Target: Immunity protein 35 domain-containing protein, from Streptomyces.

Target sequence: MTGTNPTDQIRAAAELLRALATAASTDETGRPTARWYFTEHGRHDSGYLYAANPTGPGARILRGGSSGPHGRGLRPHLAARHGEYIAAMDPTVGFALAAWLDSAVEDAGQVGPDPHALAVARQILDQETER

Starting nanobody (VHH), numbered sequentially along the chain: QVQLVESGGGLVQAGGSLRLSCAASGSIDDLAEVGWYRQAPGKQRELVAAIYSDGDTYYGDFVKGRFTISRGNAKNTVYLQMNSLSVEDTAVYYCAAKKRLSPYRFREYWGQGTQVTVSS

A model of the two together, with the target as the first chain:
């Protein structure tokens, strides 16, 4: 990875991000899951991550747990601060970010690789920073 | 904090009608969604109907045109008109609301429920 030129890193990041966003945009039954939101339940600082459904109720994204006899299962939940951030960074943002990285690749021949696109790309590719 | 109080439940003969009311502690114009859920003994809670801030509505498939959700003239009330009731509609009916806290974050509130019993 350290030997790869910056433009190739930006291109690889765009491809990975697009692949991940594509996979996260539908569930195993083909239902759309590309738009996310977080809803607090019970405790005000925790709740569930949902995929929006344009024609009905949203579906929980995290799986497992039990609904129990009264709908009070041990279903997976998130802290609100994490859930809200995750919801904001849904697959539609992933596609938009990938498209921006694509344009940075196209422009690199004229103006050199954009240092901010490269920084984003390196974070997406999980390149180590000595930690 | 949003408080929701349901009313209008009771015993009704099959084929009859009931009108459920949900009174909120503040204006429902501040809520992204208000809806009705039901839970019969031994069954999971299911969405019956919802009304959204833009006025759009949703109905569960089992409603089959028999129920209508609406906003009342008062700013704090949502109704569920239930017609052509059958024994399968027997359940506790809950009002629930979602309040938007930020672009991607909501908080959900629930009433305590009102019993609807349909006798054959």
């Amino acid at each position: 990875m350290t030997g790869t030129n910056p433009t190739d890193q930006i291109r690889a990041a765009a491809e990975l991000l697009r692949a991940l966003a594509t996979a996260a945009s539908t569930d195993e039954t083909g239902r759309p899951t590309a738009r996310w939101y977080f809803t607090e339940h019970g405790r005000h600082d925790s709740g569930y991550l949902y995929a929006a459904n344009p024609t009905g109720p949203g579906a929980r994204i995290l799986r497992g747990g039990s609904s129990g006899p009264h709908g009070r299962g041990l279903r997976p939940h998130l802290a609100a601060r994490h859930g809200e951030y995750i919801a904001a960074m849904d697959p539609t943002v992933g596609f938009a970010l990938a498209a921006w990285l694509d344009s940075a690749v196209e422009d690199a021949g004229q103006v050199g690789p954009d240092p901010h696109a490269l920084a984003v790309a390196r974070q997406i590719l999980d390149q180590e920073t000595e930690r | 904090q949003v408080q929701l109080v349901e009313s209008g439940g009771g015993l009704v003969q099959a084929g009859g009608s009931l009108r459920l009311s949900c009174a909120a502690s503040g204006s429902i114009d501040d809520l992204a969604e208000v809806g009705w859920y039901r839970q019969a003994p031994g069954k999971q809670r299911e969405l019956v109907a919802a009304i959204y801030s833009d006025g759009d509505t949703y109905y569960g498939d089992f409603v089959k045109g028999r129920f209508t959700i609406s906003r009342g003239n008062a700013k704090n009330t949502v109704y569920l008109q239930m017609n052509s009731l059958s024994v399968e509609d027997t359940a506790v009916y809950y009002c629930a609301a979602k309040k938007r806290l930020s672009p991607y974050r909501f908080r959900e509130y629930w009433g305590q429920g009102t019993q609807v019993t349909v006798s054959s």

All structures and binding effects described here were predicted, not measured.

## Round 1: E108→R

The E108→R variant was predicted to bind far worse than the starting design, which remained the baseline. In the binder's CDR3, E108 had made a backbone hydrogen bond with target E40, and had hydrogen-bonded to and rested against target H41. The variant could not be placed reliably, so the cause was uncertain, though reversing the charge beside H41 may have contributed.

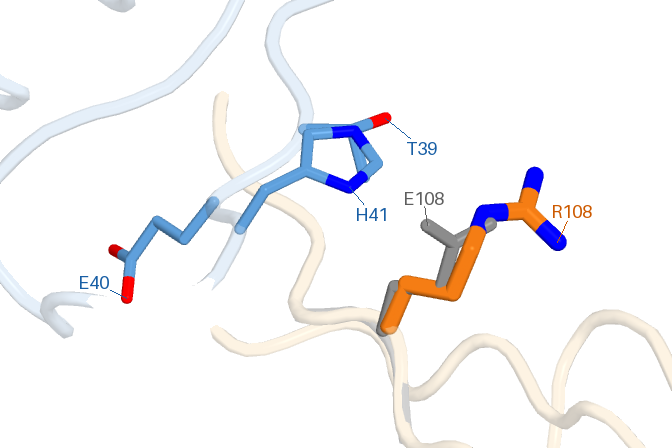
E108→R overlaid on the earlier pose, with the old side chain gray, the new one orange and target T39, E40 and H41 blue. The close-ups each come from a single predicted structure, whose polar contacts are dashed; only those that persist from model to model count as bonds in the text.

## Round 2: Y104→K

Against the baseline, the predicted binding outcome for Y104→K was a gain. Lysine kept this CDR3 position's backbone bond with target F38 and its packing against helix residues A87 and A88. It added a salt bridge to target D90 and a hydrogen bond to the W36 backbone, suggesting that a flexible, positively charged side chain suited the site. The change was carried forward.

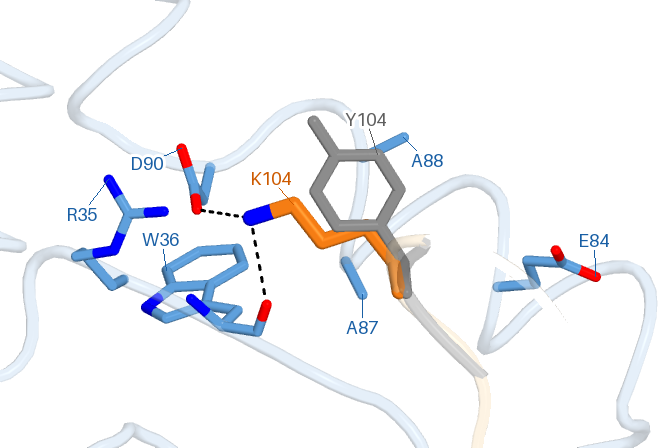
Y104→K with target R35, W36, E84, A87, A88 and D90.

## Round 3: R105→Y

Under R105→Y, modelled affinity moved sharply downward. In CDR3, R105 had formed salt bridges with both E40 and E84 of the target. No dependable complex emerged with tyrosine, probably because a neutral ring could not replace a positive charge between two acids.

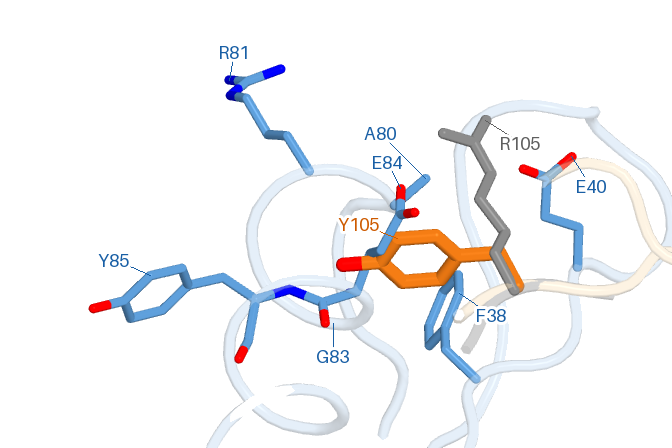
R105→Y overlaid on the earlier pose, with target residues including F38, E40 and E84.

## Round 4: F106→W

With F106→W, the nanobody was predicted to bind much more weakly. Its CDR3 residue F106 had lain against target Y37 and T39 while pairing backbones with F38 and E40, like a neighbouring β-strand. The larger indole may have disturbed that pairing, but the variant's placement was too uncertain to tell.

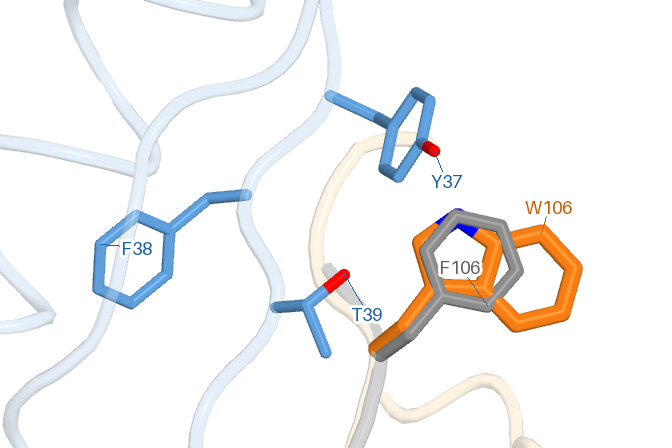
F106→W beside target Y37, F38 and T39.

## Round 5: R107→Y

The computed binding outcome for R107→Y was a large loss. This CDR3 arginine had made a salt bridge with target E40 and a hydrogen bond with H44, packing against both. Tyrosine gave no trustworthy bound structure, plausibly because its bulk came without the charge.

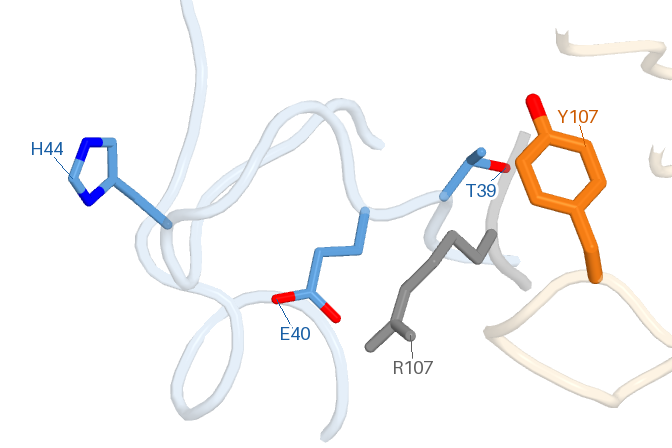
R107→Y near target T39, E40 and H44.

## Round 6: S102→Y

Under S102→Y, predicted affinity fell. The CDR3 serine had hydrogen-bonded to target E84, whereas tyrosine only leaned against it. Trading a polar bond for ring packing apparently did not suit this acidic helix residue.

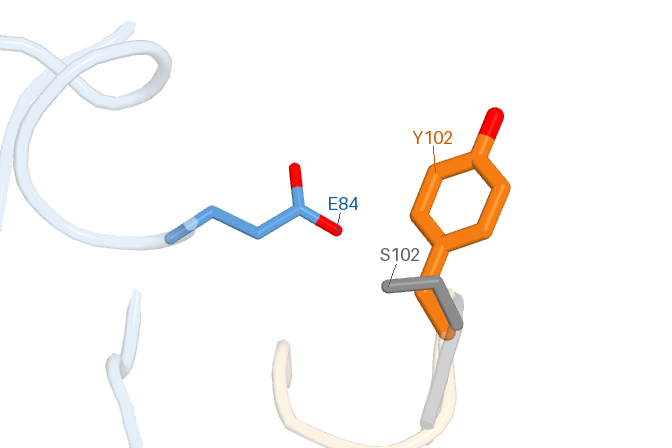
S102→Y beside target E84.

## Round 7: F106→E

The F106→E variant was expected to bind worse than the baseline. Glutamate preserved the backbone bonds to target F38 and E40 and the contacts with Y37 and T39, and even added a hydrogen bond to T39. That bond probably could not repay the loss of an aromatic surface or the cost of partly burying a charge.

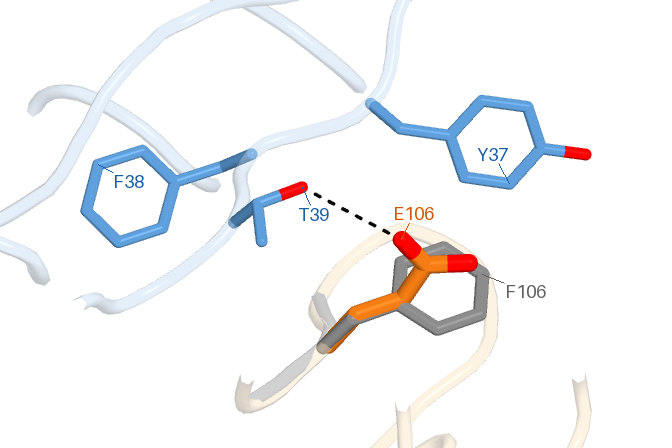
F106→E with target Y37, F38 and T39.

## Round 8: K104→R

For predicted binding, K104→R was a wash. Arginine retained lysine's contacts, including the salt bridge to target D90, and added a hydrogen bond to the A87 backbone. However, it sat near the positive charge of target R35, and binder R107 lost its hydrogen bond to target H44. These effects may have cancelled, and the baseline kept lysine.

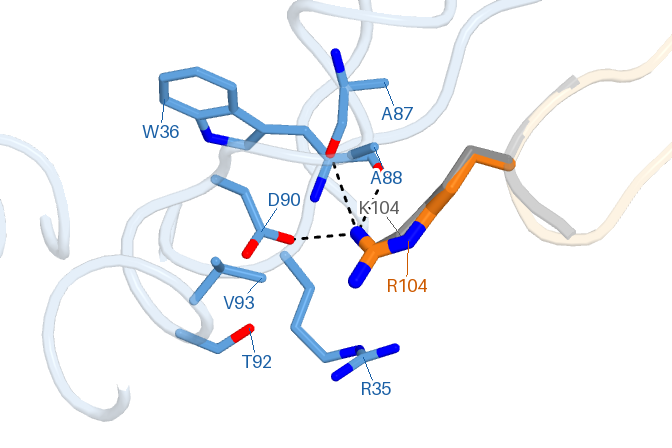
K104→R among target residues including R35, W36, A87 and D90.

## Round 9: K98→V

Under K98→V, computed affinity dropped steeply. In CDR3, K98 had hydrogen-bonded to target Y37, which a short, nonpolar side chain cannot do. The variant had no reliable binding geometry, and that single bond did not readily explain so large a loss.

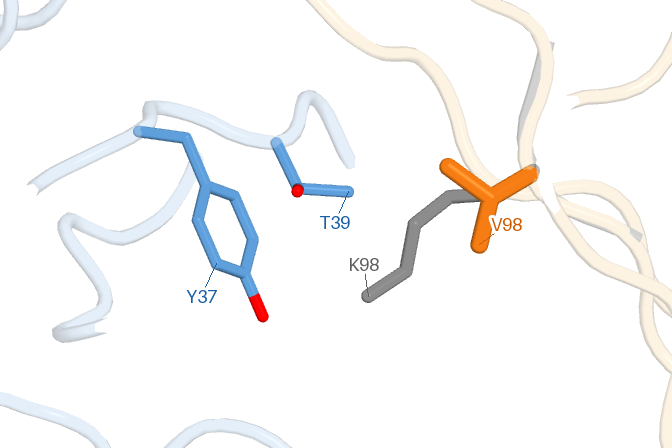
K98→V overlaid on the earlier pose, with target Y37 and T39.

## Round 10: S102→R

The S102→R variant was predicted to bind better. Serine's hydrogen bond to target E84 gave way to a salt bridge and packing with the same residue, although binder K104 lost contact with target A88. Since tyrosine had also packed there and fared worse, the positive charge was the likely advantage. R102 joined K104 in the baseline.

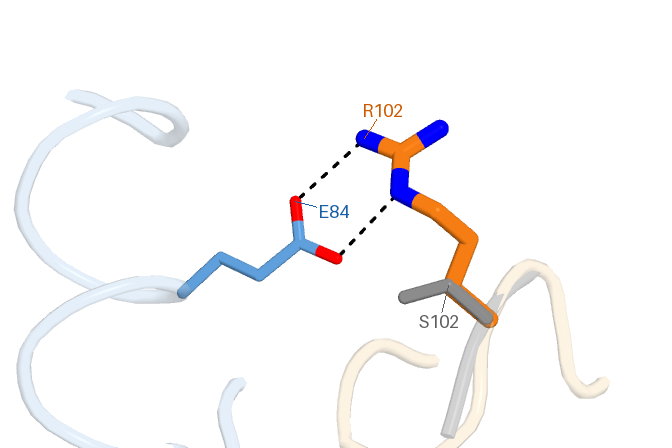
S102→R beside target E84.

## Round 11: R107→E

Relative to the baseline, R107→E brought a large loss in modelled binding. Arginine had packed against target E40 and H44 and paired its charge with E40. Glutamate yielded no credible docked arrangement. Repulsion from E40 was plausible, but the similar result with neutral tyrosine suggested that losing arginine was itself costly.

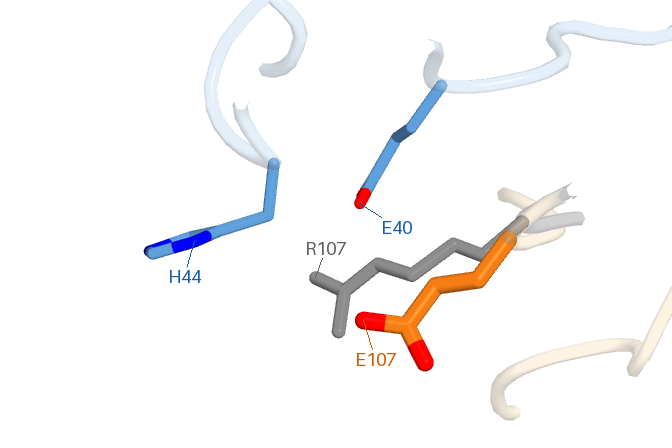
R107→E overlaid on the earlier pose, with target E40 and H44.

## Round 12: F106→G

Under F106→G, expected affinity moved far downward. Glycine removed the ring that had covered target Y37 and T39, and the binder's position became uncertain. Added flexibility may also have loosened the backbone pairing with target F38 and E40, which glutamate had preserved.

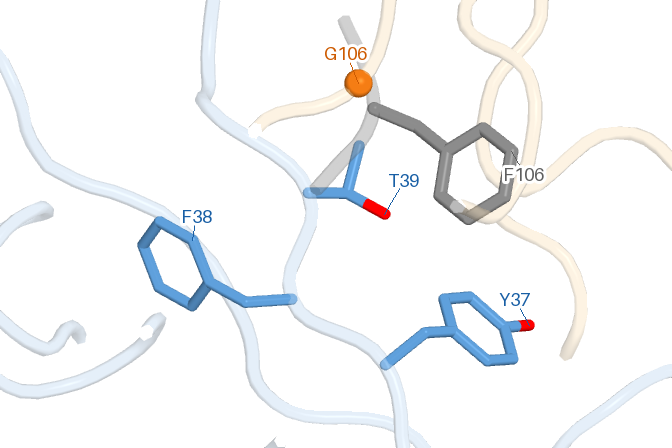
F106→G next to target Y37, F38 and T39.

## Round 13: K104→Y

The K104→Y reversion was predicted to bind far worse. Tyrosine kept the backbone bond with target F38 and regained contact with A88, but gave up the D90 salt bridge and the bond to W36. Binder R102 also stopped packing against target E84. Together with round 2, this pointed to charge and hydrogen bonding mattering more here than packing.

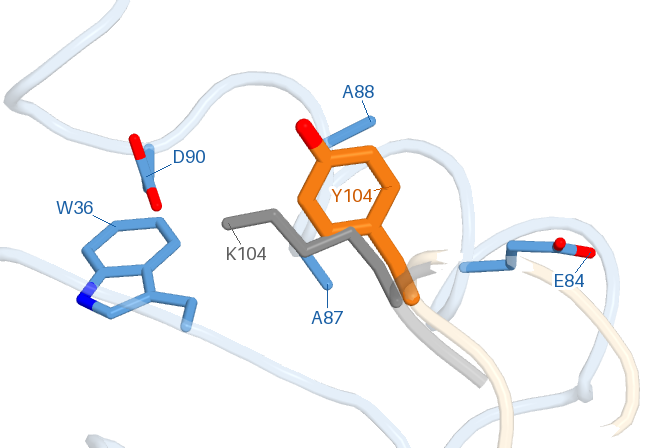
K104→Y with target W36, E84, A87, A88 and D90.

## Round 14: D56→R

The computed binding outcome for D56→R was a gain. This CDR2 aspartate had made no lasting contact with the target, while arginine reached the backbone of target loop residue P54 with a hydrogen bond. The longer donor side chain probably supplied an extra anchor, although binder R102 lost its packing against target E84. The baseline took on R56.

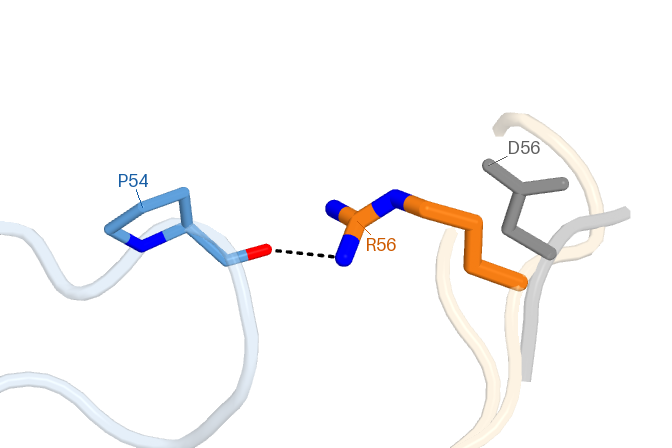
D56→R beside target P54.

## Round 15: E108→Q

Under E108→Q, predicted affinity hardly moved, and the baseline kept glutamate. Glutamine held the backbone bond to target E40 and touched H41 instead of hydrogen-bonding to it, while binder R107 lost its packing against target H44. The negative charge therefore seemed dispensable, and arginine's earlier result more likely reflected its size or positive charge.

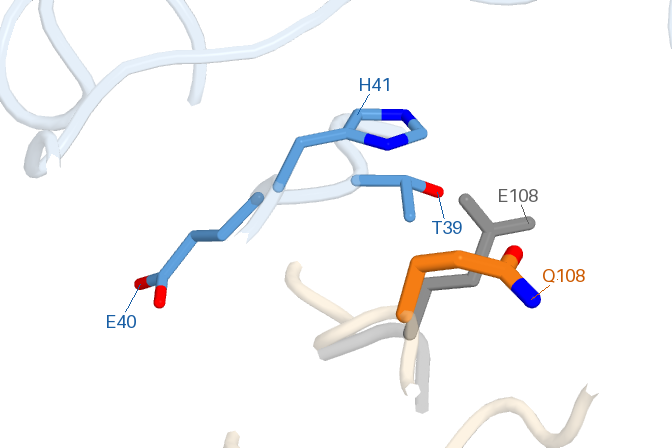
E108→Q with target T39, E40 and H41.

## Round 16: Y58→V

The Y58→V variant was modelled as binding worse. The CDR2 tyrosine had rested on target G56 and P57, whereas valine only grazed T55. Binder K104 regained contact with target A88, but this apparently did not offset removing a broad ring from the target's loop.

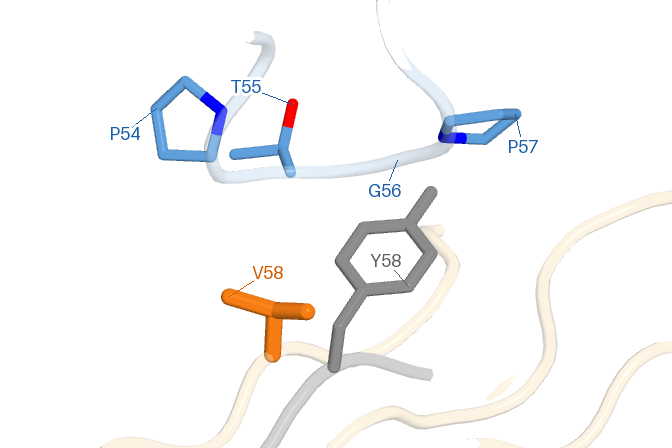
Y58→V near target P54, T55, G56 and P57.

## The best design and what the predictions favor

The best design was the baseline set in round 14: QVQLVESGGGLVQAGGSLRLSCAASGSIDDLAEVGWYRQAPGKQRELVAAIYSDGRTYYGDFVKGRFTISRGNAKNTVYLQMNSLSVEDTAVYYCAAKKRLRPKRFREYWGQGTQVTVSS

It carried D56→R, S102→R and Y104→K and was predicted to bind far better than the start, with moderate confidence in the modelled interface.

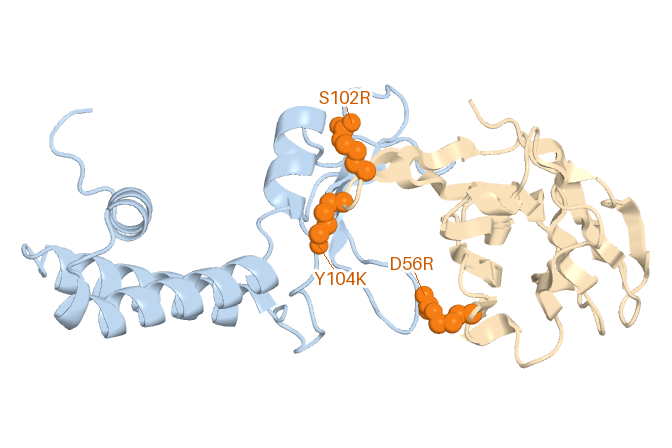
The final complex, with the target pale blue, the binder pale orange and the changed side chains at 56, 102 and 104 as orange spheres.

The predictions favor a CDR3 that pairs its backbone with the target's F38–E40 strand through positions 104, 106 and 108, and presents positive side chains to the nearby acids. That means R102 for target E84, lysine or arginine at 104 for D90, R105 for both E40 and E84, and R107 for E40. Binder position 106 does best with phenylalanine, and 108 accepts glutamate or glutamine. Lysine is preferred to valine at 98, although the final model showed no steady target contact there.

At the target's P54–P57 loop, the predictions favor a long hydrogen-bond donor at binder position 56 and an aromatic ring at 58. Framework residues L47 and Q44 contacted target P57 and S67, respectively, but were never varied.

The predictions argue against tyrosine at binder positions 102, 104, 105 or 107, charge reversal at 107 or 108, valine at 58, and tryptophan, glutamate or glycine in place of F106.